# Side-chain replacements in an antibody against a Streptomyces DUF1918 protein

The target is a DUF1918 domain-containing protein from Streptomyces, and the sequence used may represent a single domain of it. The binding site spans strands and loops, mixing many charged and polar side chains with some aliphatic and aromatic ones.

Target sequence: MSGERKRRAWVGDLIHDQDADRRGIVEDVRGGATWVLRPEYGPHRWTSQQPDRLRVIKTREERLRDCDT

Starting antibody Fv: VH: EVQLVQSGAEVKKPGASVKVSCKASGYTFTDHALHWVRQAPGQGLEWIGYIFPLFGDTTYARKFQGRVTMTADTSTSTVYMELSSLRSEDTAVYYCARNDDTKEGLRDYWGQGTLVTVSS VL: DVQVTQSPSSLSASVGDRVTITCRSSQSLSDDIDNNLLSWYLHKPGKAPQLLIYEASTRASGVPDRFSGSGSGTDFTLTISSLQPEDFATYYCQQTLTTPRTFGQGTKVEIK

Predicted structure:
């Protein structure tokens, strides 16, 4: 990886949550402390208070370029 | 169909190392963590750690830090777990596993298990 | 590390019985939106484990309705409403709030 792996997860990013072992889209960041996540399928959300353990798979911008999947 | 196929049984002496493989198919290998779980005879399940192949991120249970190394080979879609400085207490069946969100809820997939026997 | 402890260690039951297994965590497993990060697994000799319940009360894909989970915070329960022949197994709870993930010691459900 070309050194962009340090991006902090942000609204619209696709991430892997290292604790929950789930892929998700960041839906909201509450109070700078709680990341609200949704799975790619269904509405069943979860949260994380450990953003360093949310690894960005695709940024929002990358997802928008790839939206024809 | 998702499949996780593990390497065959191993017999090792105390102090040796073992490397167990888990070959994945039926999904995008890099985008999902693989976990390792073991069960020694007469004991419960024990989580060893996981690897996320896209970045090579690993997290290990404290008990295994310093003795376990997990690696991924994306060209063969295979994860390896190496456990060193083996003791008789490491005799166990070792499983690889992953989870996936489906429309019907979370679903797990497991390898068939690999028996590692450590005996003098 | 978060520890989880199951009760009982084993039990004997007949087909058709209602079975209840408890799991207690050393700290709360609740997140900020009241999810409780506790899973239940079934394990039979010679077979891989199988996820039954995640987030305390949500059934995994393909799991029959007779399995249900309840509880919050530190106290959790797995219930099998009407035990079937295929349900004789060892059951494990696992906390999934933080790494390392930790399993309970297991509850063996045996035929009476």
């Amino acid at each position: 990886m070309s050194g962009e792996r340090k991006r902090r997860a942000w609204v619209g990013d696709l991430i892997h949550d290292q604790d929950a072992d789930r892929r998700g889209i960041v839906e909201d960041v509450r109070g700078g402390a709680t990341w609200v996540l949704r799975p790619e399928y269904g509405p069943h959300r979860w949260t994380s208070q450990q953003p360093d353990r949310l690894r960005v798979i695709k940024t929002r911008e990358e997802r928008l370029r790839d939206c024809d999947t | 169909e998702v499949q996780l196929v593990q390497s065959g049984a191993e017999v090792k002496k105390p102090g040796a190392s073992v490397k167990v493989s888990c070959k994945a198919s039926g999904y995008t290998f890099t985008d999902h963590a693989l976990h390792w779980v073991r069960q020694a005879p007469g004991q419960g399940l024990e989580w060893i750690g996981y690897i996320f192949p896209l970045f090579g991120d690993t997290t290990y249970a404290r008990k295994f830090q310093g003795r376990v190394t997990m690696t991924a080979d994306t060209s063969t879609s295979t994860v390896y777990m190496e456990l060193s400085s083996l003791r008789s207490e490491d005799t166990a069946v070792y499983y690889c596993a992953r989870n996936d969100d489906t429309k019907e809820g979370l679903r797990d997939y497991w390898g068939q298990g690999t028996l590692v026997t450590v005996s003098s | 590390d978060v520890q989880v402890t199951q009760s009982p260690s084993s039990l004997s039951a007949s087909v058709g019985d209602r079975v209840t297994i408890t799991c207690r965590s050393s700290q709360s497993l609740s997140d900020d939106i009241d999810n409780n990060l506790l899973s239940w697994y079934l394990h039979k000799p010679g077979k891989a484990p199988q996820l039954l319940i995640y987030e305390a009360s949500t059934r995994a894909s393909g799991v029959p309705d007779r399995f249900s989970g309840s509880g919050s915070g530190t106290d959790f329960t797995l219930t099998i409403s009407s035990l079937q022949p295929e349900d004789f197994a060892t059951y494990y709870c696992q906390q999934t709030l933080t790494t390392p993930r930790t399993f309970g010691q297991g509850t063996k459900v045996e035929i009476k």

All structures and outcomes here are computed rather than measured, so real binding may differ. Binder residues are labelled VH or VL, and numbering runs sequentially along each chain rather than following an antibody scheme. Each round makes one replacement in the working design, the best design so far.

## Round 1: VL I33→F

For the VL I33→F variant, predicted binding affinity improves greatly. In CDR-L1, isoleucine rests against target R45, W46 and T47. Phenylalanine keeps these contacts and also reaches target V36, suggesting that its broad ring covers this surface more fully. Other contacts shift too, including the loss of a salt bridge between VH D101 and target R22. The replacement is carried forward.

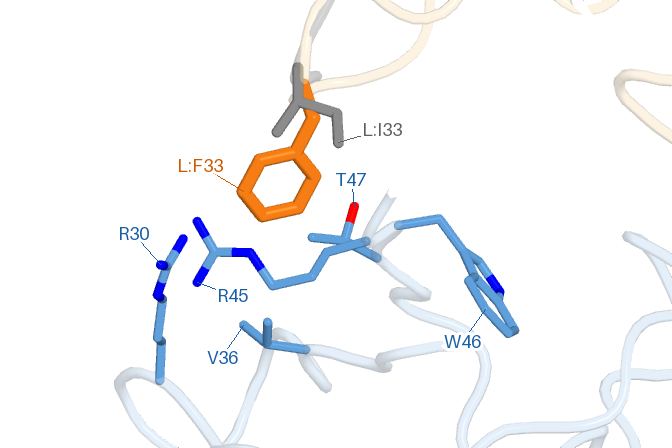
VL I33→F, with the old side chain in gray overlaid on the new pose, the new one in orange, and target R30, V36, R45, W46 and T47 in blue. Here and below, any dashes link polar atoms that lie close in one sampled model; only those that persist from model to model count as bonds in the text.

## Round 2: VH Y50→N

With VH Y50→N, the modelled interaction is essentially undisturbed. The CDR-H2 tyrosine lies against target H16 and D21 and hydrogen-bonds to the backbone of target Q18. Asparagine hydrogen-bonds to target Q18 and D21, which may compensate for the missing ring. The working design keeps tyrosine.

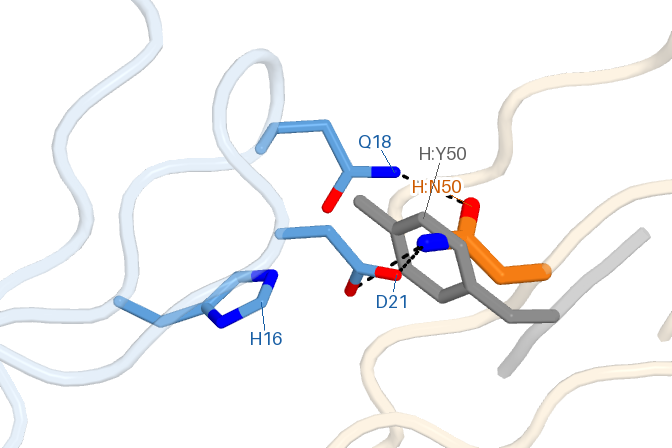
VH Y50→N with target H16, Q18 and D21.

## Round 3: VH L54→V

Compared with the working design, the binder carrying VH L54→V shows a large loss of predicted affinity. This CDR-H2 leucine presses against target I57. Valine, a carbon shorter, makes no stable contact, and neighboring VH F55 also loses touch with target I57. Hydrophobic character apparently helps only if the side chain can reach its partner. Leucine stays.

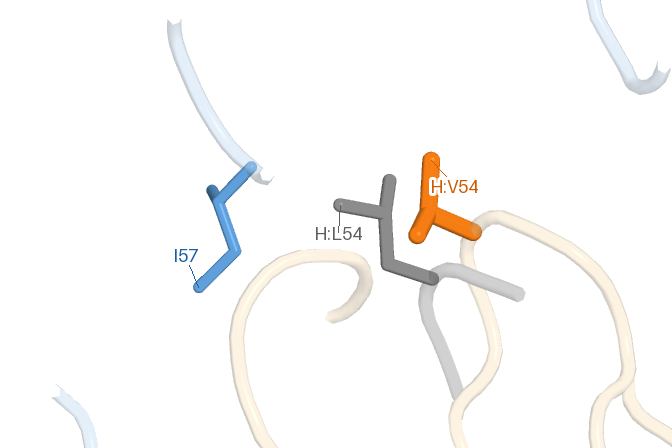
VH L54→V with target I57.

## Round 4: VL T98→I

VL T98→I is predicted to be unfavorable for binding. The CDR-L3 threonine only grazes target D19, and isoleucine has no lasting contact, although VL R101 gains a salt bridge to target D21. A nonpolar group may suit this acidic loop poorly, but the contacts do not clearly explain the decline. Threonine is retained.

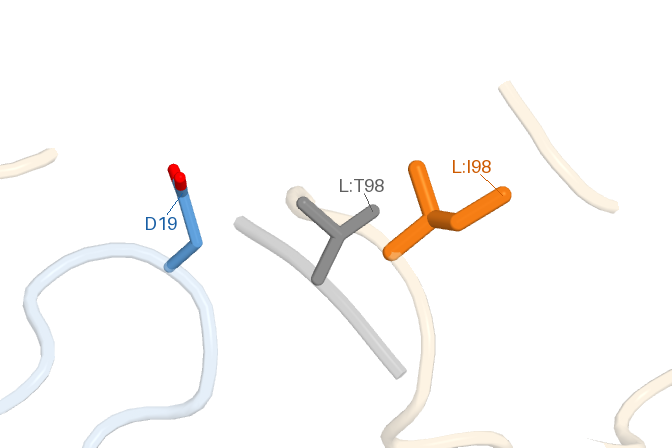
VL T98→I with target D19.

## Round 5: VH Y50→L

For the VH Y50→L variant, computed affinity declines. Leucine merely brushes target Q18, giving up tyrosine's hydrogen bond there and its packing against target H16 and D21. VH D57 also loses its hydrogen bond to target Q18. Unlike asparagine, leucine has no polar group to offer in exchange for the ring, which probably accounts for the difference. It is set aside.

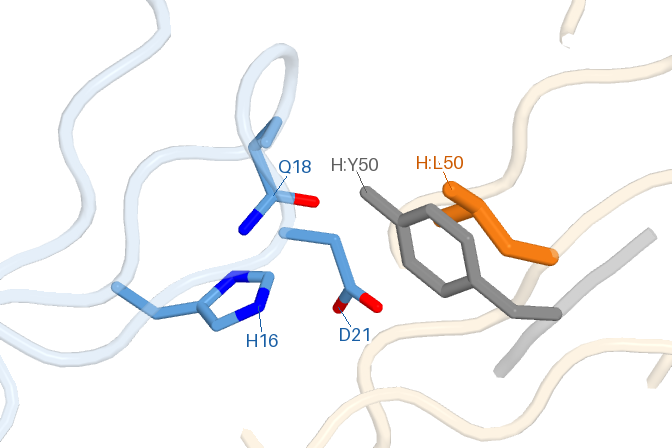
VH Y50→L with target H16, Q18 and D21.

## Round 6: VH F55→W

Due to VH F55→W, the modelled interaction is undermined. In CDR-H2, phenylalanine lies across target R55 and I57, whereas tryptophan touches target K6 and R55. VH L54 loses its contact with target I57 as well, so the bulkier ring seems to disturb how the loop fits around that residue. Phenylalanine stays.

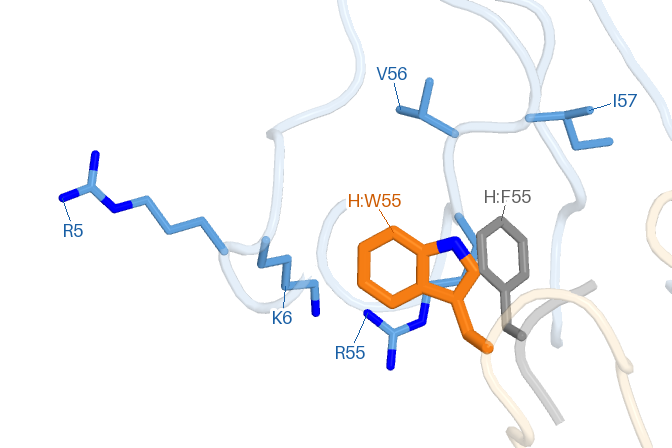
VH F55→W with target R5, K6, R55, V56 and I57.

## Round 7: VH Y50→R

Relative to the working design, the binder carrying VH Y50→R loses predicted affinity. Arginine hydrogen-bonds to both the backbone and side chain of target Q18, but lacks tyrosine's contacts with target H16 and D21. It also brings a positive charge close to target R53. Repulsion and lost packing plausibly outweigh the added bonding, and tyrosine remains.

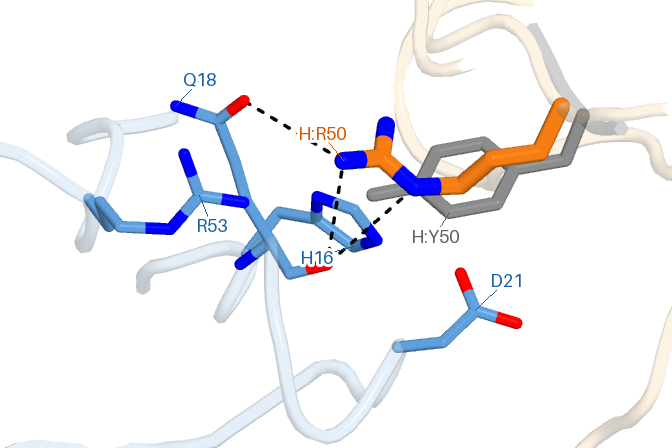
VH Y50→R with target H16, Q18, D21 and R53.

## Round 8: VH Y50→W

The expected effect of VH Y50→W on binding is unfavorable. Tryptophan sits against target Q18 and D21 but loses the contact with target H16 and the hydrogen bond to the target Q18 backbone. Tyrosine and asparagine both hydrogen-bond to target Q18 while engaging target D21, and this combination may matter more than aromatic bulk. The working design is unchanged.

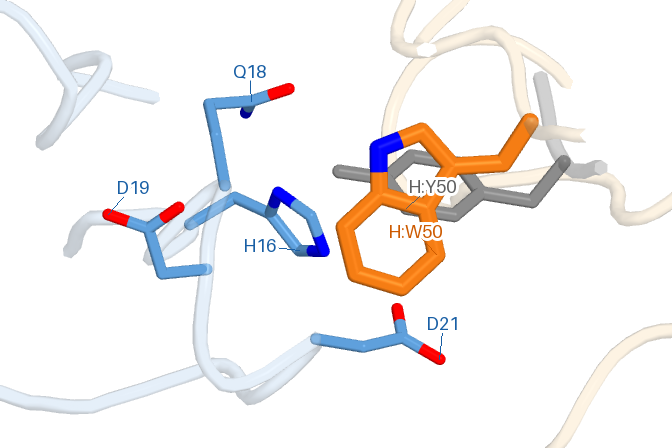
VH Y50→W with target H16, Q18, D19 and D21.

## Round 9: VH K103→F

For the VH K103→F variant, predicted affinity holds steady. Both side chains lean on target Y41 from CDR-H3. Lysine's long hydrocarbon stem apparently serves about as well as a ring, with its charge adding little. Lysine is kept.

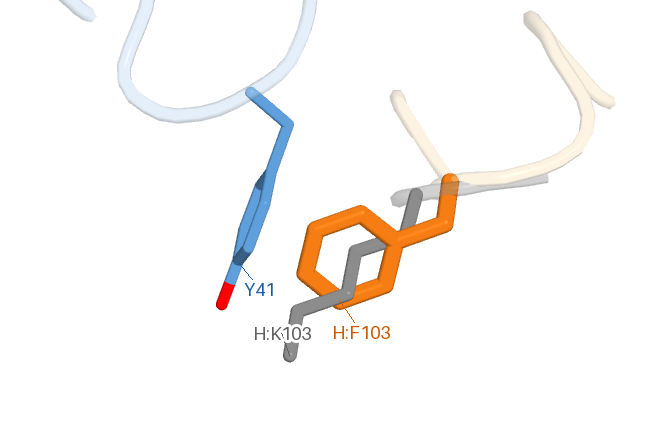
VH K103→F with target Y41.

## Round 10: VH F55→E

VH F55→E weakens the modelled interaction. Glutamate forms a salt bridge with target R55 in place of phenylalanine's packing against target R55 and I57. As with tryptophan here, VH L54 also separates from target I57. The new charge pair seems a poor trade for that hydrophobic contact, and the replacement is dropped.

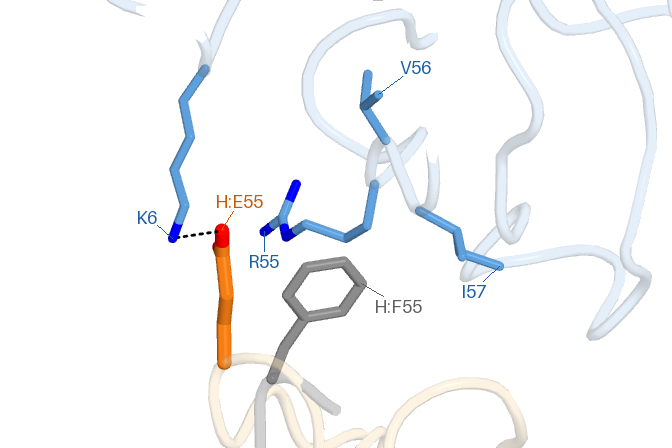
VH F55→E with target K6, R55, V56 and I57.

## Round 11: VH T30→A

Compared with the working design, the binder carrying VH T30→A shows a gain in predicted affinity. Neither threonine nor alanine at this CDR-H1 position touches the target consistently, so the contacts do not explain the gain. Alanine joins VL F33 in the working design.

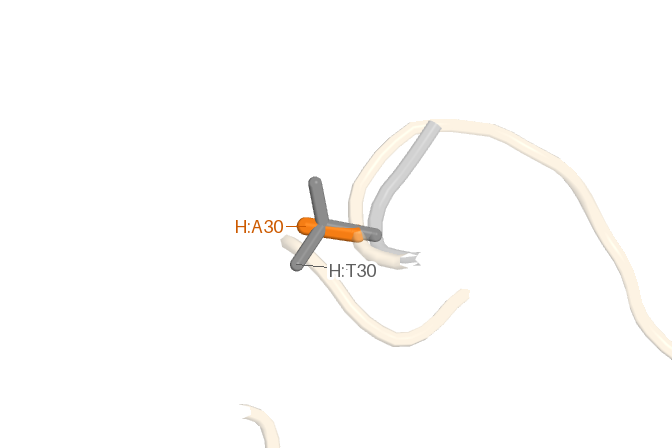
VH T30→A, with no target residue near enough to draw.

## Round 12: VH H32→A

VH H32→A is computed to be unfavorable for binding. The CDR-H1 histidine rests against target R23, while alanine has no dependable contact. A flat ring can lie along an arginine side chain, and a methyl group is probably too small to substitute. Histidine stays.

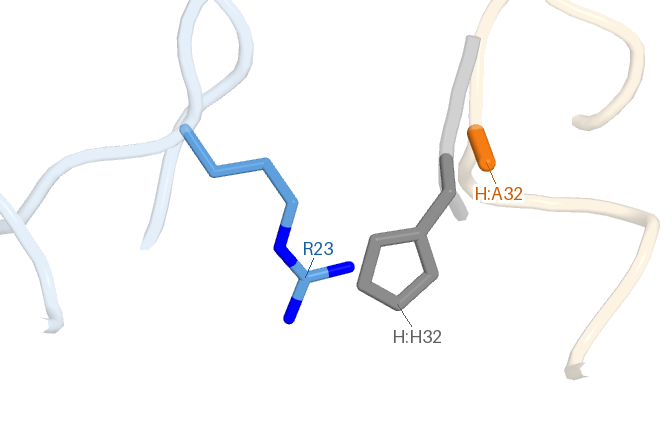
VH H32→A with target R23.

## Round 13: VH F52→T

For the VH F52→T variant, predicted affinity falls sharply. The CDR-H2 phenylalanine spans target H16 and I57, but the smaller threonine reaches only the histidine. Together with VH L54→V, this points to coverage of target I57 as central to the interface. Phenylalanine is retained.

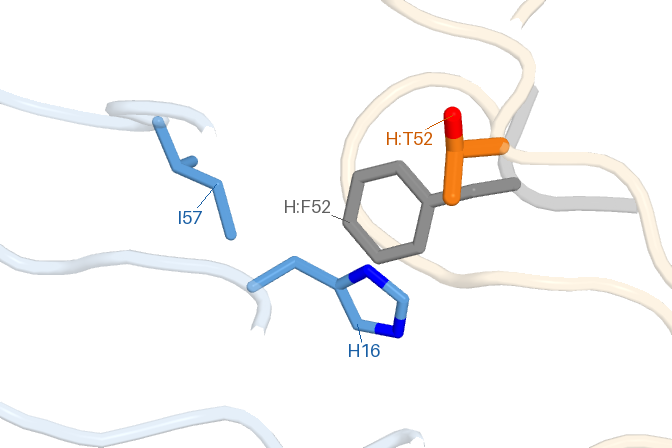
VH F52→T with target H16 and I57.

## Round 14: VL E55→Q

VL E55→Q leaves the modelled interaction about as strong as before. This CDR-L2 glutamate pairs with target R22 in the starting design, but in the working design it touches and hydrogen-bonds to target H44. Glutamine does both too, suggesting that the charge is dispensable. Glutamate remains.

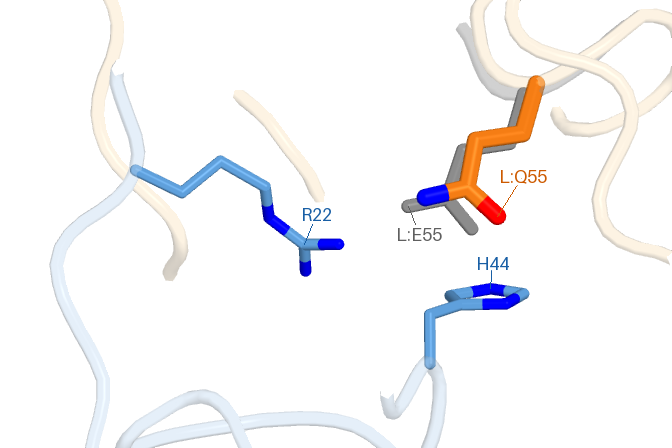
VL E55→Q with target R22 and H44.

## Round 15: VL D32→L

Against the working design, the binder carrying VL D32→L shows a loss of computed affinity. The CDR-L1 aspartate both contacts target T47 and hydrogen-bonds to it. Leucine preserves the contact, but its side chain cannot accept a hydrogen bond, which is the likely cost. Aspartate stays.

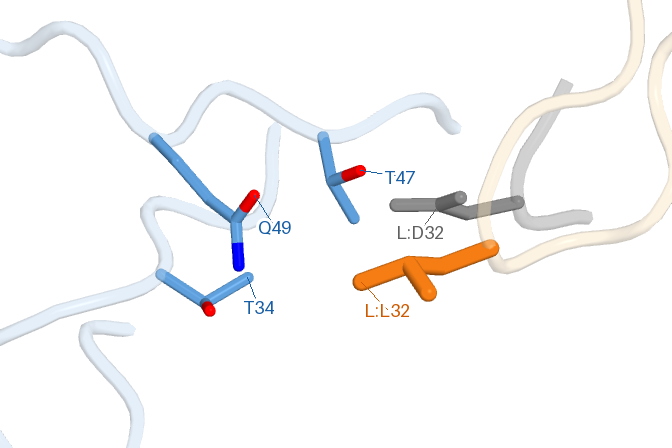
VL D32→L with target T34, T47 and Q49.

## Round 16: VH T102→G

VH T102→G has no appreciable effect on predicted binding. Threonine and glycine alike only skim target Y41, so this CDR-H3 side chain appears to contribute little. The working design keeps threonine.

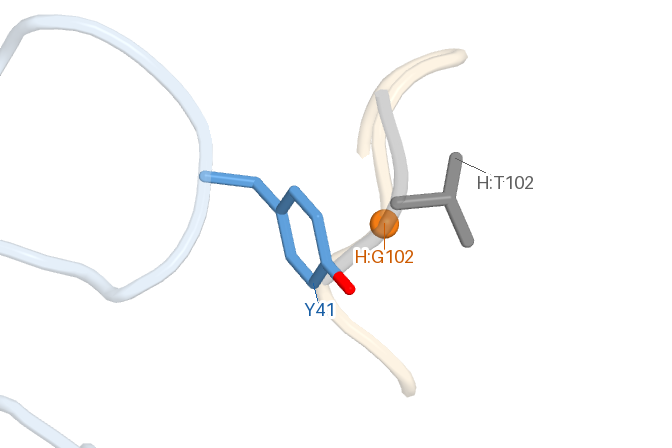
VH T102→G with target Y41.

## Round 17: VH D31→M

For the VH D31→M variant, expected affinity stays roughly level. In CDR-H1, methionine exchanges aspartate's salt bridge with target R23 for packing against the same residue. The hydrogen bond from the binder backbone to target R23 persists, as does contact with target I57. Gains and losses seem to balance, and aspartate is kept.

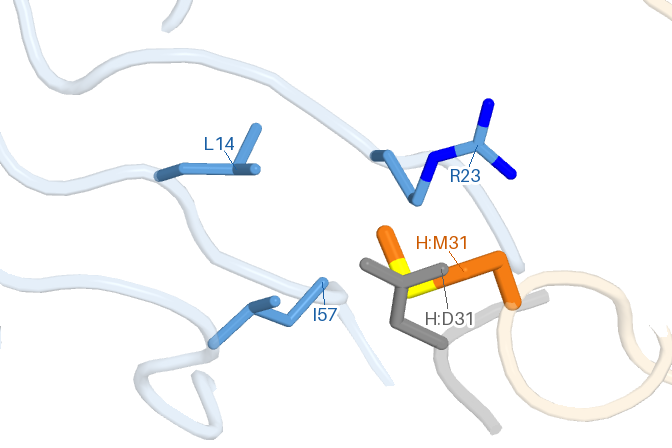
VH D31→M with target L14, R23 and I57.

## Round 18: VL D31→N

Due to VL D31→N, the modelled interaction is reinforced. The CDR-L1 aspartate makes only glancing contact with target R45 and W46, whereas asparagine hydrogen-bonds to the backbone of target R45. The amide is similar in size but can donate hydrogen bonds as well as accept them, which may make it a better backbone partner. The replacement is carried forward.

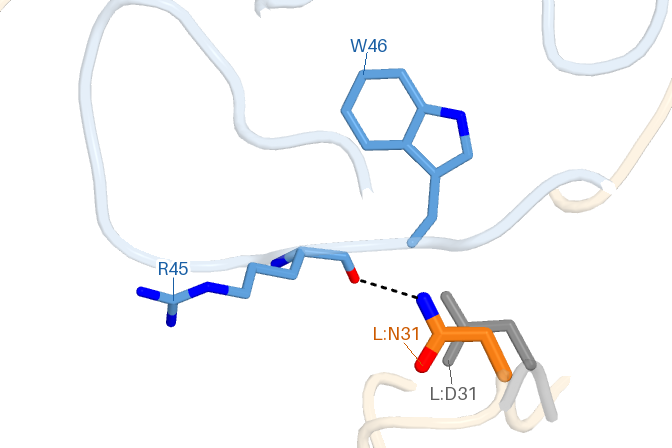
VL D31→N with target R45 and W46.

## The design with VH T30→A, VL D31→N and VL I33→F

The best design overall combines these three replacements. Its predicted binding is far better than that of the starting design, and its interface is modelled with confidence.

Final sequence: VH: EVQLVQSGAEVKKPGASVKVSCKASGYTFADHALHWVRQAPGQGLEWIGYIFPLFGDTTYARKFQGRVTMTADTSTSTVYMELSSLRSEDTAVYYCARNDDTKEGLRDYWGQGTLVTVSS VL: DVQVTQSPSSLSASVGDRVTITCRSSQSLSNDFDNNLLSWYLHKPGKAPQLLIYEASTRASGVPDRFSGSGSGTDFTLTISSLQPEDFATYYCQQTLTTPRTFGQGTKVEIK

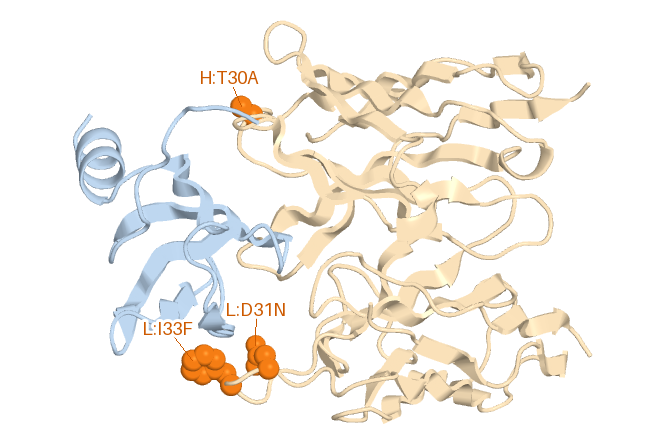
The whole final complex, with the target in pale blue, the binder in pale orange, and VH A30, VL N31 and VL F33 as orange spheres.

## What this target wants from a binder

The predictions favor close hydrophobic packing in two regions. VH F52, L54 and F55 gather around target I57, while an aromatic ring at VL 33 covers target V36, R45, W46 and T47. The largest predicted losses come from shrinking VH F52 or L54.

Around these regions, they favor well-placed polar groups: an amide at VL 31 for the target R45 backbone, a hydrogen-bonding side chain at VL 32 for target T47, and tyrosine or asparagine at VH 50 for target Q18 and D21. Histidine at VH 32 supplies a ring against target R23, and alanine is preferred to threonine at VH 30 for reasons that remain unclear. VH 31, VH 102, VH 103 and VL 55 tolerate the replacements tried.

The predictions argue against trimming side chains that reach target I57 or R23, placing tryptophan or glutamate at VH 55, or bringing positive charge near target R53 from VH 50. They also disfavor exchanging the polar groups at VH 50, VL 32 and VL 98 for hydrophobic bulk.